# Fitting an antibody to a Haloarculaceae Rpo operon protein

How can a binder cover nonpolar side chains without stranding the hydroxyls and charges among them? This largely helical site on an Rpo operon protein from Haloarculaceae mixes all of these.

Target: MEYEAVLDFAYDDSDSAALIEGSVAQEIAEIEGDRTRARLDRDGDTLSITIAAADPVALRAGMTTWTTLVEVAERAGGV

Starting antibody Fv: VH: QVQLVQSGAEVKKPGASVKVSCKAFGYLFLIAPIHWVRQAPGQGLEWVGWIKPVSGDTNYAQKFQGRVTMTRDTSISTAYMELSRLRSDDTAVYYCARRGLNIEALGIWGQGTMVTVSS VL: DIQMTQSPSSVSASVGDRVTIACRASESIDGLLNWYQQRPGKAPQLLIYAADTLESGVPSRFSGSGSGTDFTLTINSLQPEDFATYYCQQTYDDSWTFGGGTKLEIK

Predicted starting complex, target first:
């Protein structure tokens, strides 16, 4: 896939980042499709989501969806 | 499985308000915006606005600014559109639709709610 | 708001015909143009997004093209189920405005 973005989310501690990582990881298969893929990485307190997309429209839509999913997880987890 | 189910038809007098509901099934309600689109009898589609269920943020078409309010109740996965100070030319079918998760388009539509404004 | 103009407003055609429907934006929308089909009494259904990409399950007789301000929807070899109203829509700005529609009728 030709287009890529990385979204970084910083938390106060590694337990919070791990909670969000676990919540978001459950939804990867439901969001990925022919036009986008996503990968999660965590380095301590920072969760990174790498979104690869077939075109700029899919990249923008994917970035919005993954950002929203993180917000949902944060609200549910009290982070 | 994924669907949007809207409230039933409404008949209103000019000057009144109407509130149409749109209940989401089969997906994470908070994940994507809900759009509202209306269609007067025999006429085309007209975009009214959107709401982001996660935050409650809205964006309204200029024509409806000051008369439309979009809200949601996340506990029952339901979006609402309220239109006030109704006039006869607000008579239309009102649709809710969800933005695609990976596309900028409206892929999932409710069945529509007929709102009739008459004396 | 970006204005979307469709032409023609209606067209009569026969099963098997090729039909082309035009959509023009009042300013460039960089290929951010969708097409919807609406059968009588039904909600609209997405056909094409990003000017030329078919939604899943849409027959290959539908195609979209264009960029900037001028876009077309083409239906090759019309089928009975294709007699409907077609709408274009831009998503370039914050207002997701529709064209006025093109009604496709059986001749």

Numbering is sequential along each chain, and contact partners without a chain label belong to the target. Structures and outcomes alike are computed, with no binding measured. Each step modifies the parent, the best design so far.

## 1. Heavy-chain L30Y, light-chain Y49N

Problem: Heavy-chain L30 rests against V72, while light-chain Y49 packs against and hydrogen-bonds to R35. What follows from enlarging one and shrinking the other?

Solution: The variant is predicted to bind more weakly, so the parent stays. The V72 contact and hydrogen bond survive, but asparagine no longer covers R35, a plausible cost.

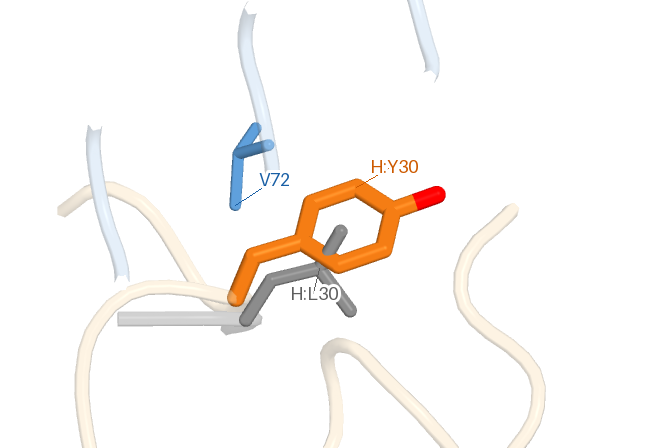
Heavy-chain L30Y beside V72, with the old side chain gray, the new orange and the target blue. Dashes in these pictures mark polar contacts in a single prediction; the text follows the consensus of the predictions, so the two can differ.

## 2. Heavy-chain V54L and N102W

Problem: The valine touches T68, E71, V72 and R75; the asparagine hydrogen-bonds to T36 and the target's I31 backbone. Is there room for more bulk?

Solution: The predicted effect is strongly negative. No reliable pose emerges, so crowding is only a guess.

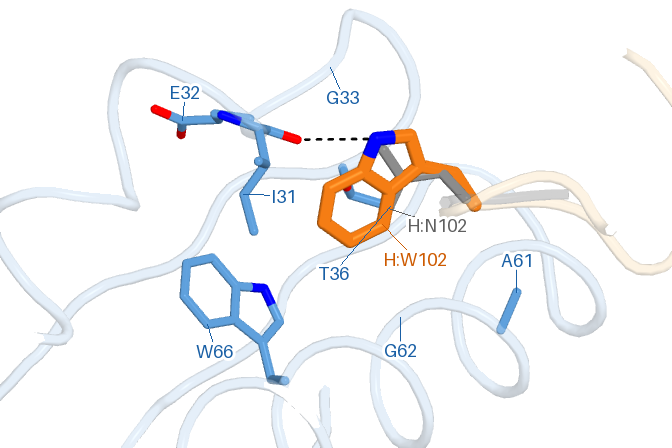
Heavy-chain N102W with target I31, T36 and W66.

## 3. Heavy-chain R99F and N102L

Problem: In CDR-H3, the arginine hydrogen-bonds to T65, and the asparagine to target I31 and T36. Can nonpolar residues serve instead?

Solution: This pair scores far below the parent. Its placement is uncertain, but neither new side chain can hydrogen-bond, which may matter.

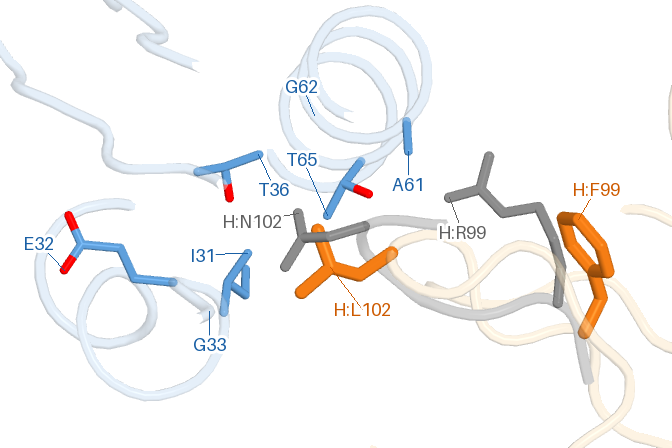
Heavy-chain R99F and N102L with target I31, T36 and T65.

## 4. Light-chain L32F and T53N

Problem: The CDR-L1 leucine touches V57, and the CDR-L2 threonine touches R35. What do a ring and an amide change?

Solution: The design is predicted to bind much more tightly and becomes the parent. Phenylalanine spans P56, V57 and R60, while asparagine only grazes R35. Heavy-chain R99 and E104 also reach A61. The ring's broader coverage is the likelier cause, though neither replacement is tested alone.

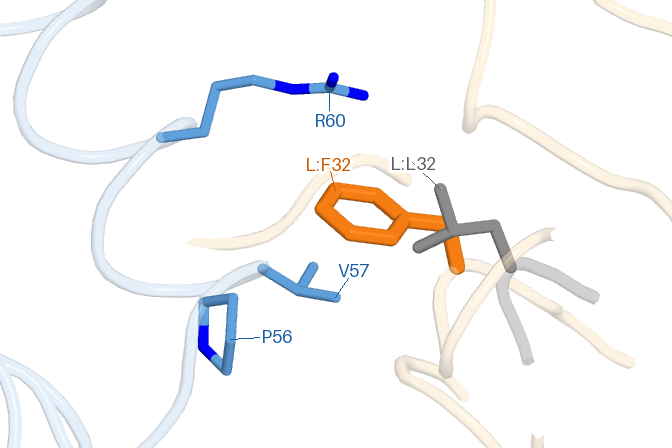
Light-chain L32F with target P56, V57 and R60.

## 5. Light-chain F32Y and Y92K

Problem: The phenylalanine covers P56, V57 and R60, and light-chain Y92 hydrogen-bonds to R60 through its backbone. Does added polarity suit this patch?

Solution: The variant comes out behind in the prediction. The backbone bond persists, but the ring loses P56 and heavy-chain E104 loses V57. Lysine's positive charge near R60 may also hurt.

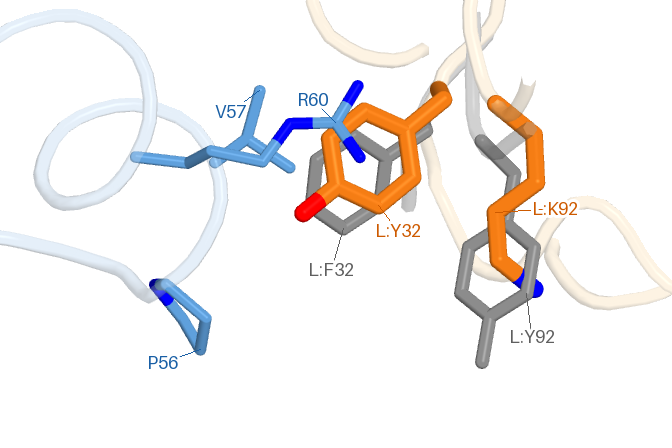
Light-chain F32Y and Y92K with target P56, V57 and R60.

## 6. Heavy-chain R99Y, light-chain T91Y

Problem: The arginine hydrogen-bonds to T65 and the A61 backbone; the threonine's backbone bonds to R60. Can tyrosines take their places?

Solution: Predicted binding is much weaker. The rings may not fit, but without a dependable pose, contacts cannot explain the result.

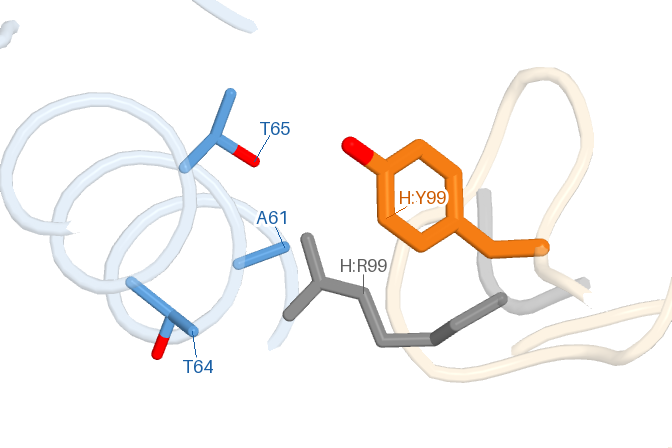
Heavy-chain R99Y with target A61, T64 and T65.

## 7. Heavy-chain L28I and V54Y

Problem: The leucine brushes L69, while the CDR-H2 valine lies against T68, E71 and V72. What does reshaping this edge do?

Solution: The design falls far behind in the prediction. Isoleucine meets E27, and tyrosine gains R75 and a bond to the E71 backbone but leaves T68. Perhaps compact valine fits the helix better; the added contacts do not explain the drop.

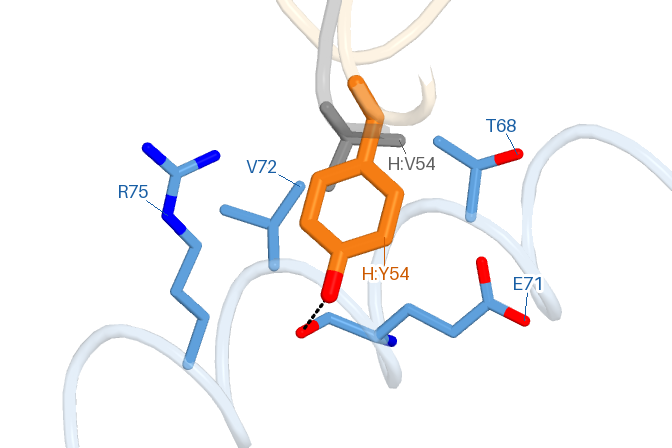
Heavy-chain V54Y with target T68, E71, V72 and R75.

## 8. Heavy-chain N102F, light-chain F32Y

Problem: The asparagine bonds to target I31 and T36, and light-chain F32 covers P56, V57 and R60. How do a new ring and an extra hydroxyl fare?

Solution: The predicted effect is negative. The new phenylalanine packs widely, including against target I31, T36 and W66, but forfeits the hydrogen bonds, while tyrosine again misses P56. Either loss could be responsible.

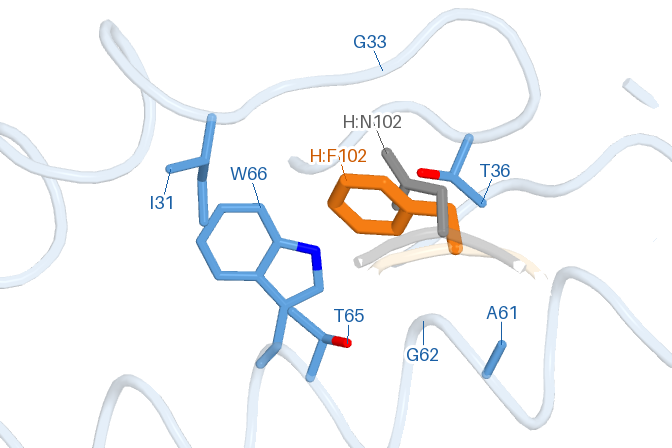
Heavy-chain N102F with target I31, T36, T65 and W66.

## 9. Heavy-chain L28N and P33I

Problem: In CDR-H1, the leucine skims L69 and the proline has no lasting target contact. Can such peripheral positions matter?

Solution: The pair scores above the parent and is carried forward. Asparagine merely brushes V72, and isoleucine T64. However, heavy-chain K52 now hydrogen-bonds to T68 and forms a salt bridge with E71, although some nearby packing is lost. Removing proline may let the neighboring loops settle differently.

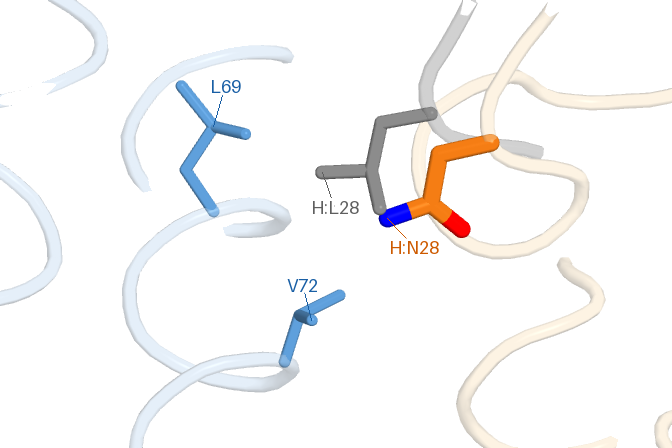
Heavy-chain L28N with target L69 and V72.

## 10. Heavy-chain L30R and R99Y

Problem: The leucine contacts V72; the arginine touches T64 and bonds to A61 and T65. What if one position gains a charge and the other loses it?

Solution: This variant is predicted to bind far more weakly. The new arginine still meets V72, but tyrosine finds no steady partner. Heavy-chain K52 and L101 lose their bonds to T68 and T65, suggesting a wider disturbance.

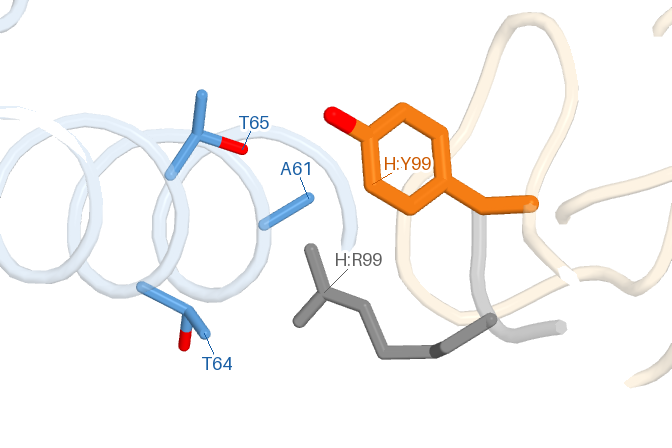
Heavy-chain R99Y beside target A61, T64 and T65.

## 11. Heavy-chain R99Q

Problem: The same arginine engages A61, T64 and T65. What does a smaller, neutral glutamine do on its own?

Solution: It comes out ahead in the prediction, giving a new parent. Glutamine makes no steady target contact, and the backbone bond to T65 passes from heavy-chain L101 to heavy-chain N102. Contacts alone do not explain the gain. Glutamine may avoid burying a charge without imposing a ring's bulk.

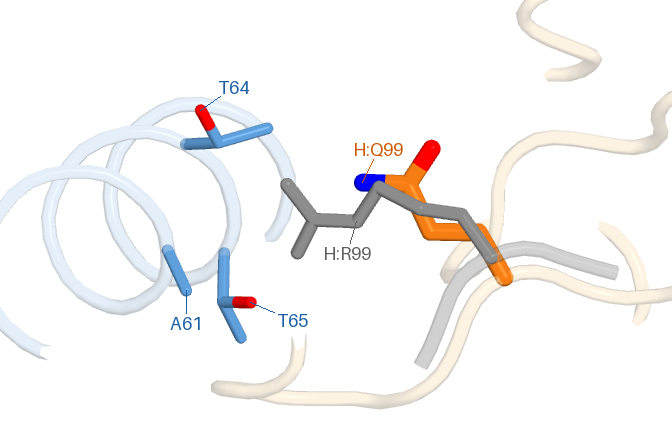
Heavy-chain R99Q with target A61, T64 and T65.

## 12. Light-chain F32E

Problem: The ring lies across P56, V57 and R60. Would a negative charge suit that arginine better?

Solution: The predicted effect is strongly negative. Glutamate forms a salt bridge with R60 and keeps V57 but loses P56. The ion pair apparently cannot repay the lost packing and the cost of stripping water from a carboxylate.

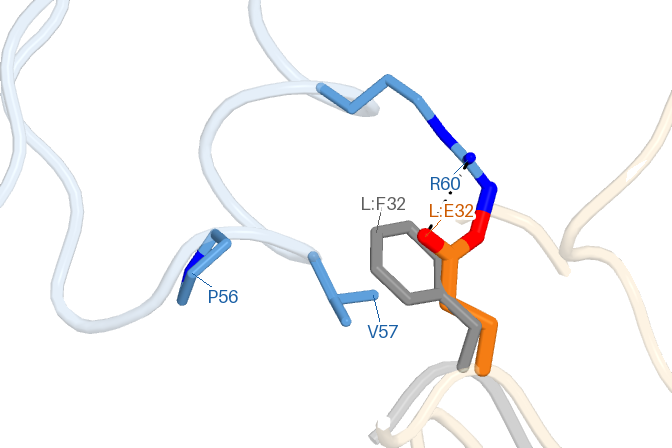
Light-chain F32E with target P56, V57 and R60.

## 13. Heavy-chain N102L, light-chain F32L

Problem: The asparagine now bonds to T36 and, through its backbone, T65; the phenylalanine spans P56, V57 and R60. Can leucine do either job?

Solution: Together they score far below the parent. Heavy-chain L102 touches target I31, E32 and T65 without those bonds, and light-chain L32 retains only V57. Both losses plausibly contribute.

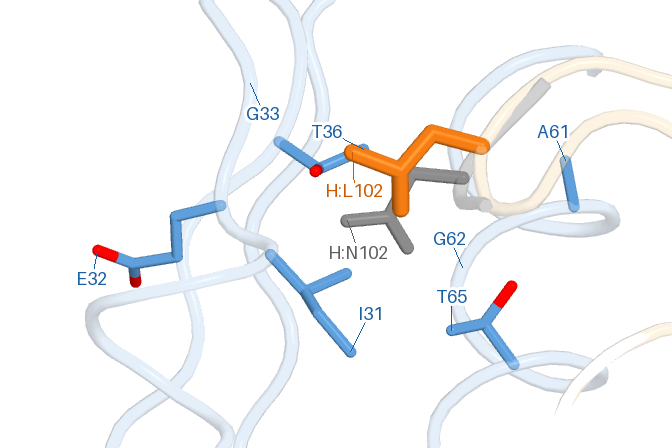
Heavy-chain N102L with target I31, E32, T36 and T65.

## 14. Light-chain F32G

Problem: What happens when the side chain covering P56, V57 and R60 is removed entirely?

Solution: Binding is predicted to weaken. Glycine scarcely reaches V57, and light-chain A50 loses that contact. The penalty is smaller than glutamate's, suggesting that a misplaced charge costs more here than a gap.

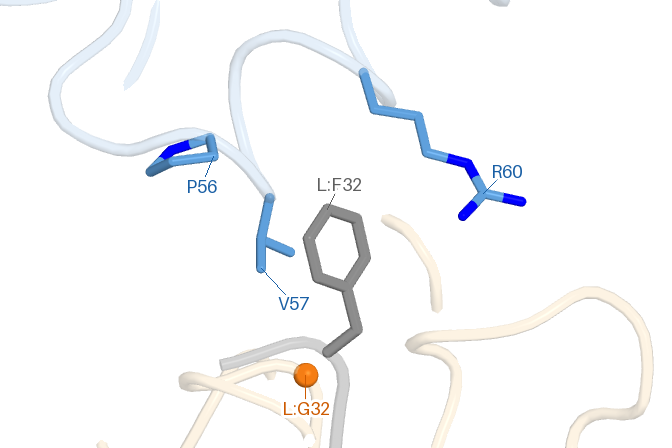
Light-chain F32G with target P56, V57 and R60.

## 15. Heavy-chain N102D and E104W

Problem: The asparagine bonds to T36 and T65, while the glutamate pairs with R60 and touches A61. How do aspartate and tryptophan compare?

Solution: The prediction is about level, and the parent stays. Aspartate makes only glancing contacts, while tryptophan covers V57, R60, A61 and T64. New packing may offset the lost polar bonds.

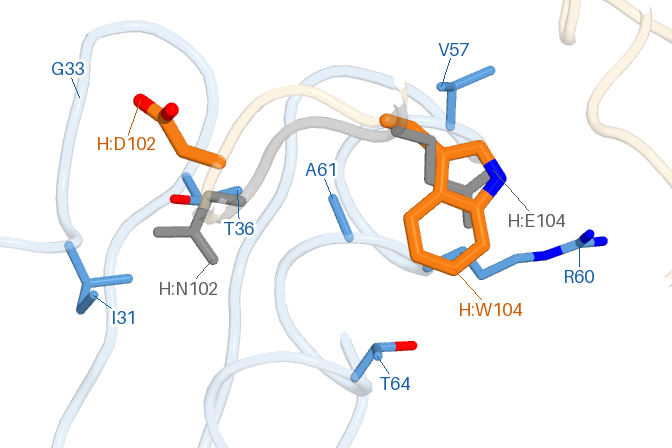
Heavy-chain N102D and E104W with target T36, V57, R60 and T64.

## What the target asks of a binder

The best design overall comes from step 11 and is predicted to bind far more tightly than the start. It carries heavy-chain L28N, P33I and R99Q with light-chain L32F and T53N.

Final design: VH: QVQLVQSGAEVKKPGASVKVSCKAFGYNFLIAIIHWVRQAPGQGLEWVGWIKPVSGDTNYAQKFQGRVTMTRDTSISTAYMELSRLRSDDTAVYYCARQGLNIEALGIWGQGTMVTVSS VL: DIQMTQSPSSVSASVGDRVTIACRASESIDGFLNWYQQRPGKAPQLLIYAADNLESGVPSRFSGSGSGTDFTLTINSLQPEDFATYYCQQTYDDSWTFGGGTKLEIK

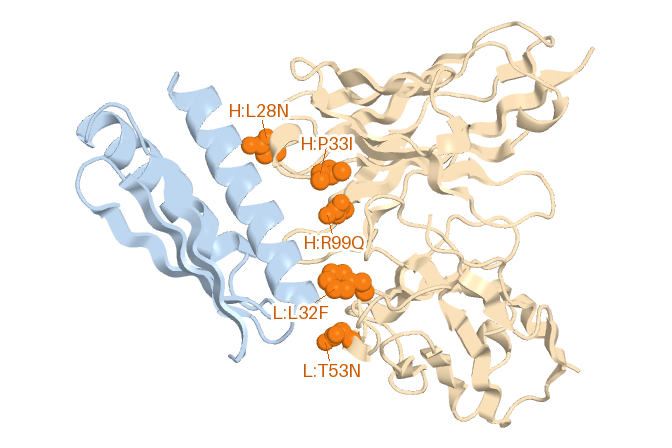
The final complex, with the target pale blue, the binder pale orange and changed side chains as orange spheres.

The predictions favor phenylalanine at light-chain 32, covering P56, V57 and R60. Around it, R60 pairs with heavy-chain E104 and bonds to the backbones of light-chain T91 and Y92, while light-chain Y49 and N53 lie against R35.

On the heavy chain, they favor neutral amides at positions 99 and 102, the latter bonding to T36. Lysine at heavy-chain 52 serves T68 and E71, and aliphatic residues at heavy-chain 30, 31, 54 and 101 cover the helical surface from T65 to R75.

They disfavor glutamate or glycine at light-chain 32. Designs with aromatics at heavy-chain 30, 54, 99 or 102, or leucine at heavy-chain 102, also fall behind, though always with a second replacement present. On this surface, extra contacts alone do not ensure tighter predicted binding.